Client: The target is a 4Fe-4S ferredoxin-type domain-containing protein from an unclassified Oscillibacter: MKRSDYLKLCVSAAMLTYRKPKVLYAGIEYYPEGYEMRFDKSGKAIHTAILRDCAKKNCLFYCPLKKVQEVARDE

My starting binder is an antibody Fv, numbered sequentially along each chain: VH: EVQLVESGGGLVQPGGSLKLSCAASGFTISTRSIHWVRQASGKGLEWVGRIRSKLRGYATAYAASMRGRLTISRDDSKNTAFLQMNSLKSDDTAMYYCVILSYTKGAQWGQGTLVTVSS VL: DIVMTQSPLSLSVTPGEPASISCRSSQSLLHSNGKNDHEWYLQKPGQSPQPLIYLDSNRASGVPDRFSGSGSGTDFTLKIIRVEAEDAGTYYCMQNLQGLVTFGQGTRLEIK

Co-folded model of the target and the binder:
Amino acid sequence: MKRSDYLKLCVSAAMLTYRKPKVLYAGIEYYPEGYEMRFDKSGKAIHTAILRDCAKKNCLFYCPLKKVQEVARDE
Amino acid sequence: EVQLVESGGGLVQPGGSLKLSCAASGFTISTRSIHWVRQASGKGLEWVGRIRSKLRGYATAYAASMRGRLTISRDDSKNTAFLQMNSLKSDDTAMYYCVILSYTKGAQWGQGTLVTVSS
Amino acid sequence: DIVMTQSPLSLSVTPGEPASISCRSSQSLLHSNGKNDHEWYLQKPGQSPQPLIYLDSNRASGVPDRFSGSGSGTDFTLKIIRVEAEDAGTYYCMQNLQGLVTFGQGTRLEIK
Repeated sequence: MKRSDYLKLCVSAAMLTYRKPKVLYAGIEYYPEGYEMRFDKSGKAIHTAILRDCAKKNCLFYCPLKKVQEVARDE
Repeated sequence: EVQLVESGGGLVQPGGSLKLSCAASGFTISTRSIHWVRQASGKGLEWVGRIRSKLRGYATAYAASMRGRLTISRDDSKNTAFLQMNSLKSDDTAMYYCVILSYTKGAQWGQGTLVTVSS
Repeated sequence: DIVMTQSPLSLSVTPGEPASISCRSSQSLLHSNGKNDHEWYLQKPGQSPQPLIYLDSNRASGVPDRFSGSGSGTDFTLKIIRVEAEDAGTYYCMQNLQGLVTFGQGTRLEIK
């Protein structure tokens, strides 16, 4: 998903307790927690989503932002 | 550009059937509930039903007034949802919208497709 | 079914003056976590409805801060601090508790 859209989800997830935003990555739902950008040796930007496990709330996952999808707010 | 586009409306006789489509572009629907809402000319909004995502087992719900006459379905590979209407009556004449509830884009409404049920 | 009742059904407001629209549900919309599953929409003439307020008080993207939603349980209010010409249209309240949606009958706002 787009960086700007993902950052909006992160803000909403920090503000909401009811219908808290979720995203889908590799068939599993997560809470969007944060974002990281790094540059590779060629100067290309690498966009990483930081996702919180919905069940094991002490677990974070780092994954490519492009593989993350928004879950509708009424799911 | 992010859009929902309804199609398949038209003129149909009472007792007839019609299948509406809701095609999404600029985003995927596979994680989204798809709602159908209708509006008769000069009247208010009326919810028709919805289908949930695969994550929620494609669960459907329908308005009581439409029960037994509707089937909502989806084909995520075509990025499209459907509304099958049967046993159409003249009071089913309305503009039909599909709606997705989103944090990033707000509630997304299509432009509507007109269904006219007349002899 | 949850019945949503709006009042007034029609209202005419001078530009720059406040407006207030009420919505009452036949059942409490309060979820177990203390939030309400209640929304507001505006339909301008000839257009599809557009979101204003979601989850009782959150402004949708691009909605001016002169719009605010409030209320709890069964009674909800949409307020416009200073009405502008572009605010003309029909306002609908909506509930989505338990995945069954109903709308209010609508409130037509006209600008004098």

What does the site look like?

Consultant: Every structure and binding outcome here is a computed prediction, with no measurement behind it. The heavy chain's binding loops, or CDRs, hold the target's tail from Gln69 to Glu75, and CDR-H3 also reaches target Asp5, Leu9 and Pro21. The light chain meets target Tyr18, Arg19 and Arg73. I call binder residues heavy or light throughout.

Client: Heavy Ser53 in CDR-H2 hydrogen-bonds to target Glu75 through both backbone and side chain. Is S53R likely to make the binder stickier?

Consultant: No, likely far less sticky. The mutant has no reliable pose. Arginine could complement the glutamate's charge, but probably lacks room where serine fits.

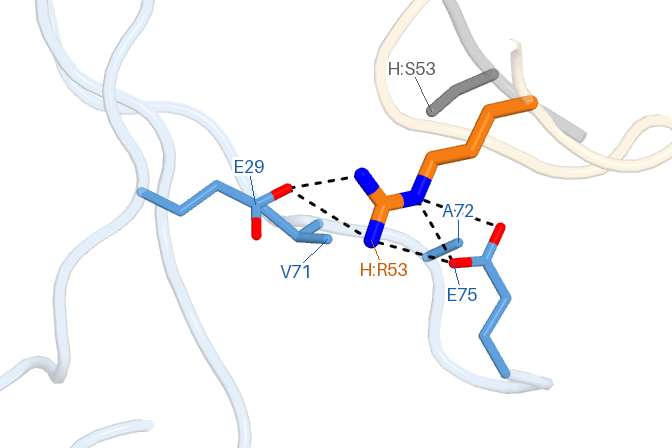
Heavy S53R is shown near target Glu29, Val71, Ala72 and Glu75, with the old side chain gray, the new one orange and the target blue. The close-ups each come from a single predicted structure, whose polar contacts are dashed; some don't hold up in repeat predictions, and the text doesn't count them.

Client: Heavy Ser33 hydrogen-bonds to target Glu75, heavy Arg56 forms a salt bridge with target Glu29, and heavy Tyr103 lies against target Leu9, Leu16, Pro21 and Arg73. After S33F, R56H and Y103T, does binding go down?

Consultant: Yes, predicted binding drops steeply, and the placement becomes uncertain. Crowding, a lost charge pair and reduced packing are all plausible, but these edits cannot be separated.

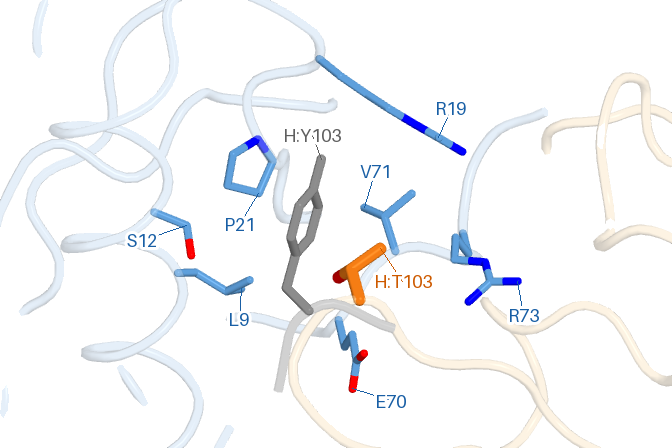
Heavy Y103T is shown with target Leu9, Arg19, Pro21, Glu70 and Arg73.

Client: Heavy Thr104 hydrogen-bonds to target Glu70, heavy Lys105 pairs with target Asp5, and light His31 rests on target Tyr18. Any benefit from heavy T104V and K105T with light H31D?

Consultant: No predicted benefit or harm, so the start remains the working design. Heavy Val104 touches target Asp5, Lys8 and Leu9 but leaves Glu70. The salt bridge to target Asp5 goes, and light Asp31 only grazes target Tyr18 and Arg19. Light Asp37 also releases target Tyr18, while the backbone of heavy Gly106 gains a bond to target Arg73. Gains may offset losses, or the lost contacts may matter little.

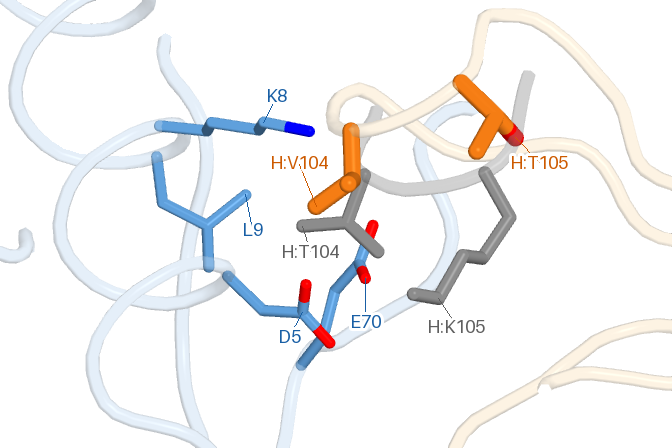
Heavy T104V and K105T are shown with target Asp5, Lys8, Leu9 and Glu70.

Client: Besides its packing, heavy Tyr103 in CDR-H3 hydrogen-bonds to the backbone of target Arg19. Is Y103N alone likely to make the binder stickier?

Consultant: No, likely much less sticky, with no dependable pose. Asparagine can form hydrogen bonds, but presumably lacks the reach and broad surface that a ring offers between target Leu9, Pro21 and Arg73.

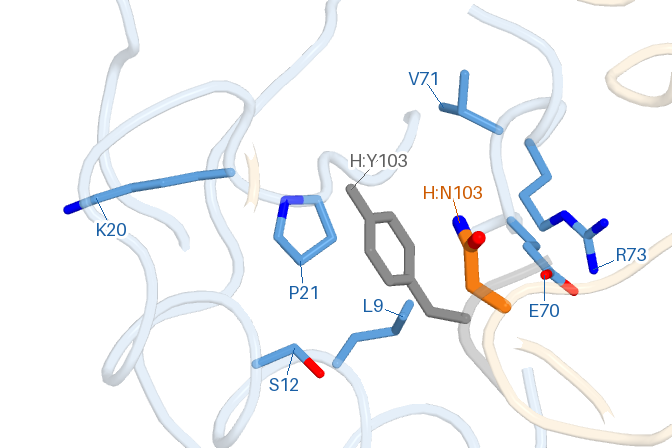
Heavy Y103N is shown among target Leu9, Lys20, Pro21, Glu70 and Arg73.

Client: Heavy Leu55 contacts target Leu24, Glu29 and Val71, and light Asp37 bonds to target Tyr18 and Arg19. If heavy L55Y and light D37S accompany heavy Y103N, does binding fall?

Consultant: Yes, it is predicted to fall far below the working design, and the new contacts are unclear. Y103N is very damaging by itself, so this says little about its companions.

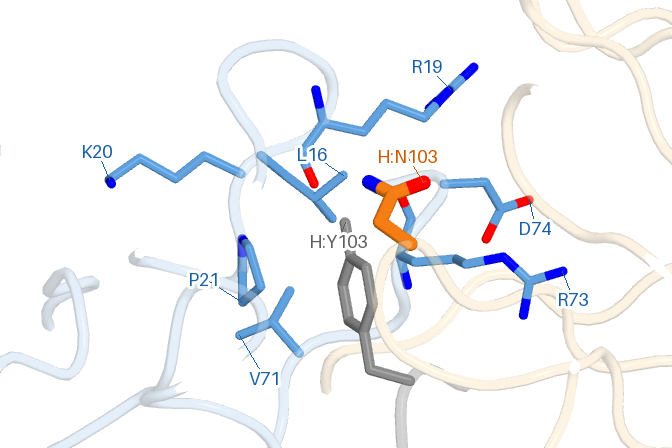
Heavy Y103N, overlaid on the earlier design's pose, is shown with target Leu16, Arg19, Pro21 and Arg73.

Client: Heavy Gly106 in CDR-H3 only brushes target Arg73. Any benefit from G106D?

Consultant: None, it is a large predicted liability, with no settled pose. So faint a contact doesn't explain that. The loop may need glycine's small size or backbone freedom more than an acid near arginine.

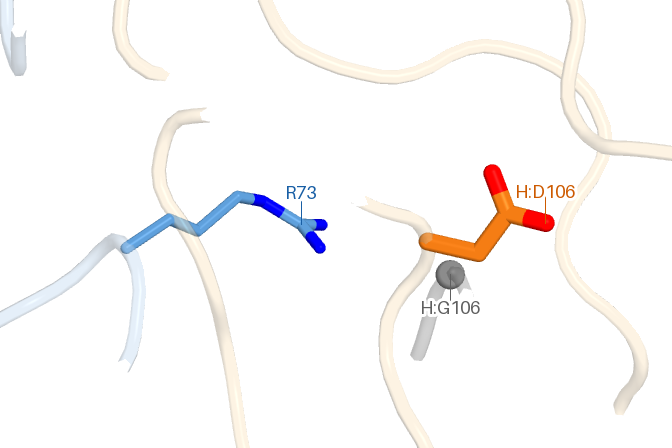
Heavy G106D, overlaid on the earlier design's pose, is shown beside target Arg73.

Client: Heavy Thr31 in CDR-H1 nestles against target Leu24, Gln69 and Val71 and bonds to the backbone of target Glu70. Is T31N likely to make the binder stickier alongside heavy Y103N and T104V, which replace two neighbors of target Leu9?

Consultant: No, likely less sticky, and the pose is doubtful. Losing the ring is the leading suspect. The drop is milder than with Y103N alone, for reasons the contacts don't reveal.

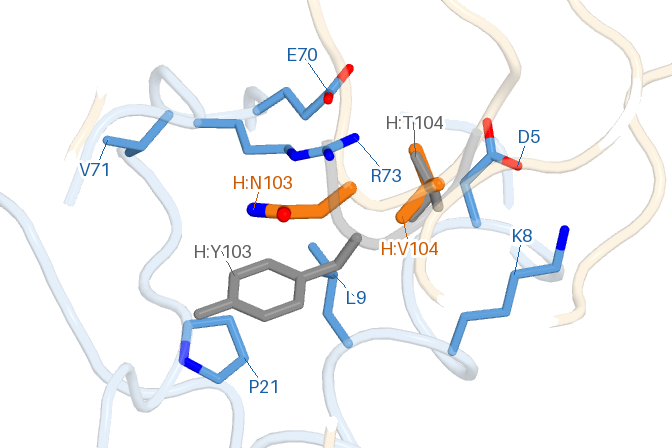
Heavy Y103N and T104V are shown with target Asp5, Leu9, Pro21, Glu70 and Arg73.

Client: Heavy Thr28 skims target Gln69, heavy Ser30 hydrogen-bonds to it, and heavy Thr104 sits against target Asp5, Leu9 and Glu70. After T28N, S30R and T104K, does binding go down?

Consultant: Yes, expected binding falls sharply, leaving no trustworthy pose. Two small hydroxyl residues become long and positive, which may fit badly despite the nearby acids. No single edit can be blamed.

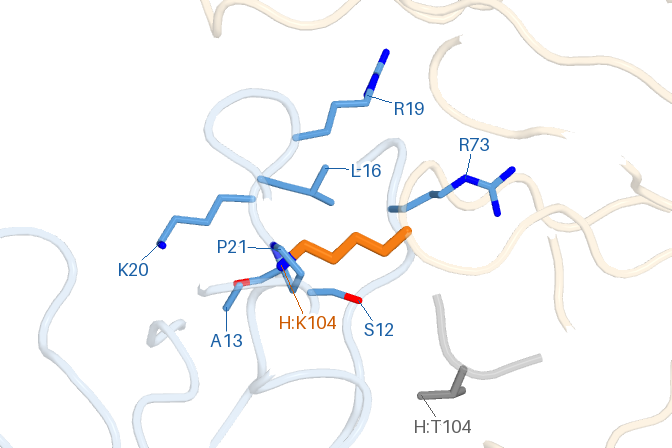
Heavy T104K, overlaid on the earlier design's pose, is shown with target Ser12, Leu16, Arg19, Pro21 and Arg73.

Client: Any benefit from heavy S30N, Y103S and K105R? The old residues supply the bond to target Gln69, the ring against target Pro21 and the salt bridge to target Asp5.

Consultant: None, they are a severe predicted liability, and the interface is unresolved. Serine may be too small to replace the ring, as asparagine seems to be, though the other edits could contribute.

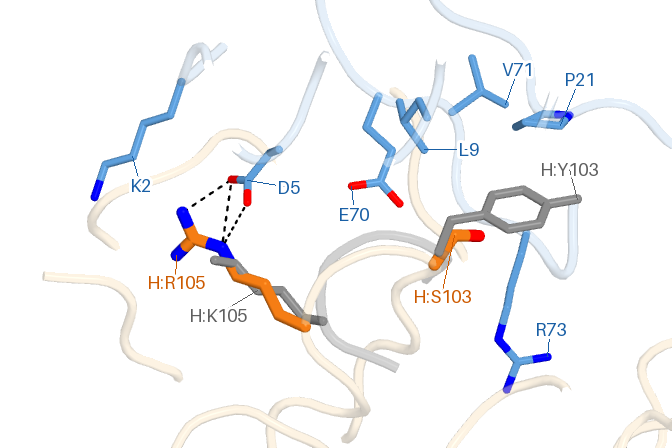
Heavy Y103S and K105R are shown with target Lys2, Asp5, Leu9, Pro21 and Arg73.

Client: The hydroxyls of heavy Ser53, Tyr103 and Thr104 bond to target Glu75, Arg19 and Glu70, respectively. Are S53T, Y103F and T104K likely to make the binder stickier?

Consultant: No, likely far less sticky, with no clear placement. Keeping a ring is not enough in this combination. Phenylalanine's missing hydroxyl, threonine's extra methyl or the long lysine could each be responsible.

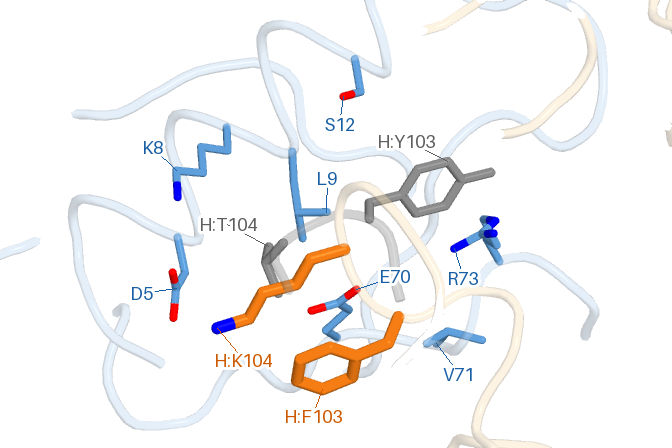
Heavy Y103F and T104K, overlaid on the earlier design's pose, are shown with target Asp5, Lys8, Leu9, Glu70 and Arg73.

Client: Heavy His35 hydrogen-bonds to target Asp74, heavy Arg56 engages target Glu29 and Glu75, and heavy Leu101 pairs backbones with target Arg73. After H35Y, R56E and L101I, does binding drop?

Consultant: Yes, modelled binding drops greatly, and no pose is convincing. A glutamate would probably repel the two target glutamates, even with target Lys22 nearby. The other edits may also disturb the fit around the tail.

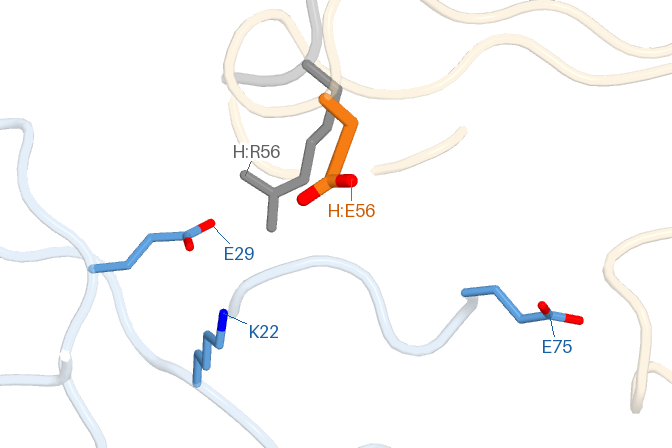
Heavy R56E is shown with target Lys22, Glu29 and Glu75.

Client: Heavy Thr31 and Ser102 both hydrogen-bond to target Glu70, while light Leu55 leans on target Leu16, Tyr18 and Arg19. Any benefit from heavy T31V and S102A with light L55W?

Consultant: None, the prediction is a major loss, with uncertain contacts. Two bonding hydroxyls disappear and a bulky ring enters CDR-L2. Either change might account for it.

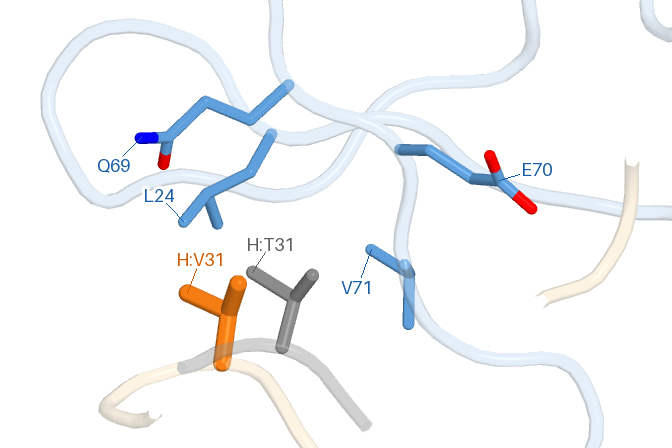
Heavy T31V is shown with target Leu24, Gln69, Glu70 and Val71.

Client: Heavy Thr31 fits against target Val71, heavy Ser33 holds target Glu75, and heavy Lys105 pairs with target Asp5. Are T31F, S33Y and K105R likely to make the binder stickier?

Consultant: No, likely much less sticky. The binder cannot be placed reliably. I suspect two aromatics keep the target's tail too far from CDR-H1 for its backbone hydrogen bonds, although no edit is isolated.

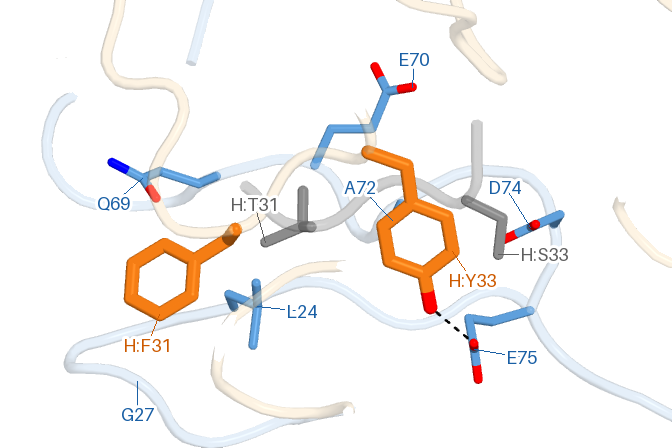
Heavy T31F and S33Y are shown with target Leu24, Gln69, Ala72, Asp74 and Glu75.

Client: Heavy Arg32 in CDR-H1 forms a salt bridge with target Glu70, bonds to its backbone and touches target Ala72. After R32H, does binding go down?

Consultant: No, predicted binding goes up instead, and this mutant becomes the working design. Heavy His32 rests against target Glu70 and Ala72 without the bridge or hydrogen bond. Elsewhere, heavy Tyr103 adds contact with target Lys20, and light Asn96 bonds to target Asp74. The compact ring may let the tail settle better, and an exposed salt bridge is often worth little.

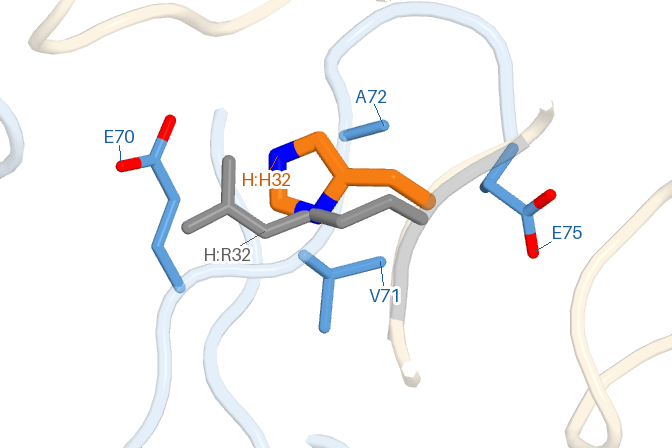
Heavy R32H is shown with target Glu70, Val71, Ala72 and Glu75.

Client: Heavy Ser30 now only grazes target Gln69. Heavy Tyr103 contacts target Leu9, Leu16, Lys20, Pro21 and Arg73, and light His31 touches target Tyr18. Any benefit from heavy S30N and Y103H with light H31N?

Consultant: Yes, a predicted benefit, and all three join the working design. Heavy Asn30 and Thr28 both hydrogen-bond to target Gln69. Heavy His103 gives up target Leu16 and Lys20 but keeps the other packing and the bond to target Arg19's backbone. Light Asn31 stays against target Tyr18, while a few contacts elsewhere lapse, including light Asn96 with target Asp74. Histidine plausibly suits the site as a ring that also hydrogen-bonds, but the gain belongs to the set.

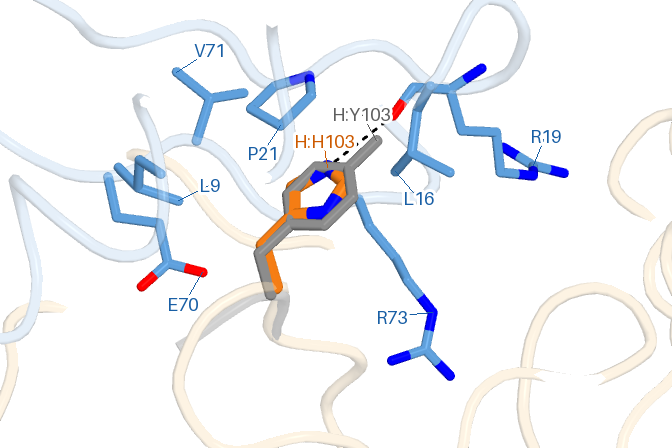
Heavy Y103H is shown with target Leu9, Leu16, Arg19, Pro21 and Arg73.

Client: Heavy Ser33 bonds to target Glu75, heavy Thr104 to target Glu70, and light Asn33 to the backbone of target Thr17. Are heavy S33T and T104V with light N33D likely to make the binder stickier?

Consultant: Yes, likely stickier, so the working design takes all three. Heavy Thr33 keeps both bonds to target Glu75. Heavy Val104 lacks the hydroxyl but retains the packing and the backbone bond to target Glu70. Light Asp33 in CDR-L1 touches target Thr17 and Tyr18, bonding to the former's side chain and the latter's backbone. Light Asn96 regains target Asp74, although light Lys35 leaves target Tyr18 and heavy Arg56 loses its bond to target Glu75. The added light-chain bonds may explain the gain, but their effect is not isolated.

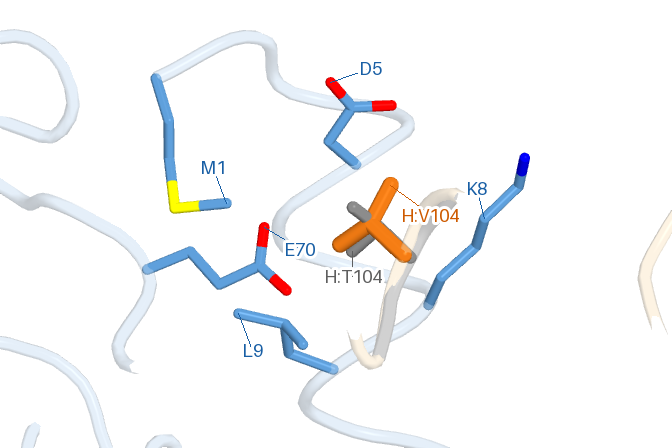
Heavy T104V is shown with target Met1, Asp5, Lys8, Leu9 and Glu70.

Client: Heavy Thr31 still meets target Leu24, Gln69 and Val71, and heavy His103 meets target Leu9, Pro21 and Arg73. Light Asn96 in CDR-L3 links target Arg19 and Asp74. After heavy T31Y and H103Y with light N96R, does binding go down?

Consultant: Yes, it is predicted to plunge, with no credible pose, so the working design stands. Tyrosine fits heavy position 103 in earlier designs, which points toward the other edits. Heavy Tyr31 may crowd the tail, and light Arg96 may repel target Arg19.

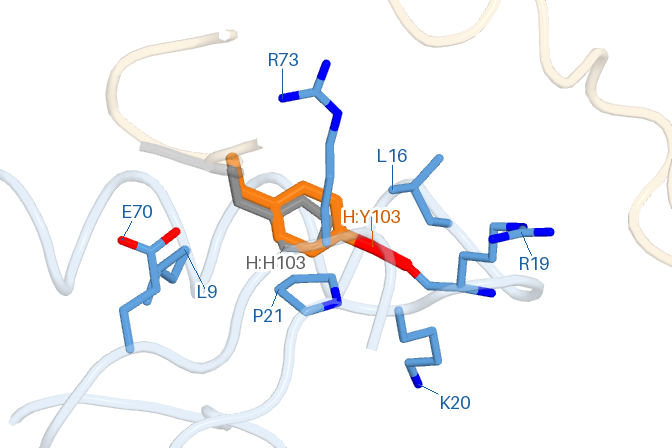
Heavy H103Y is shown with target Leu9, Leu16, Arg19, Pro21 and Arg73.

Client: Which design is best overall?

Consultant: The one carrying heavy S30N, R32H, S33T, Y103H and T104V with light H31N and N33D. Its predicted binding is far better than the start's, and its interface is modelled with confidence: VH: EVQLVESGGGLVQPGGSLKLSCAASGFTINTHTIHWVRQASGKGLEWVGRIRSKLRGYATAYAASMRGRLTISRDDSKNTAFLQMNSLKSDDTAMYYCVILSHVKGAQWGQGTLVTVSS VL: DIVMTQSPLSLSVTPGEPASISCRSSQSLLNSDGKNDHEWYLQKPGQSPQPLIYLDSNRASGVPDRFSGSGSGTDFTLKIIRVEAEDAGTYYCMQNLQGLVTFGQGTRLEIK

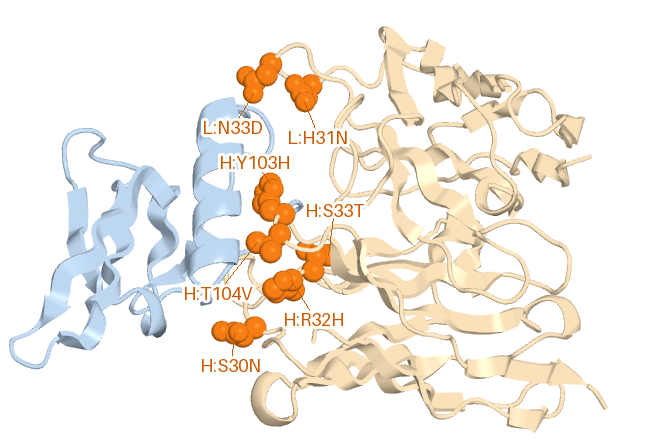
The whole final complex is shown with the target pale blue, the binder pale orange and the side chains that differ from the start as orange spheres.

Client: What does this target want from a binder?

Consultant: The predictions favor a close, hydrogen-bonded fit along its tail. That means small hydroxyl residues at heavy 31, 33 and 53, histidine over arginine at heavy 32, and glycine kept at heavy 106. At heavy 103 they favor a ring that can hydrogen-bond, histidine or tyrosine, with compact threonine or valine at heavy 104.

The favored design also bonds heavy Asn30 to target Gln69, heavy Ser102 to target Glu70, heavy His35 and light Asn96 to target Asp74, and light Asp33 to target Thr17. Light Asp37 and Glu39 balance target Arg19 and Arg73, and heavy Arg56 balances target Glu29.

The clearest things to avoid are heavy S53R, Y103N and G106D, each predicted to be very harmful alone. Combined edits also argue, less firmly, against aromatics at heavy 31 and 33, lysine at heavy 104, an acid at heavy 56 and arginine at light 96. Throughout, the predictions favor preserving the fit over adding a charge merely because its opposite lies nearby.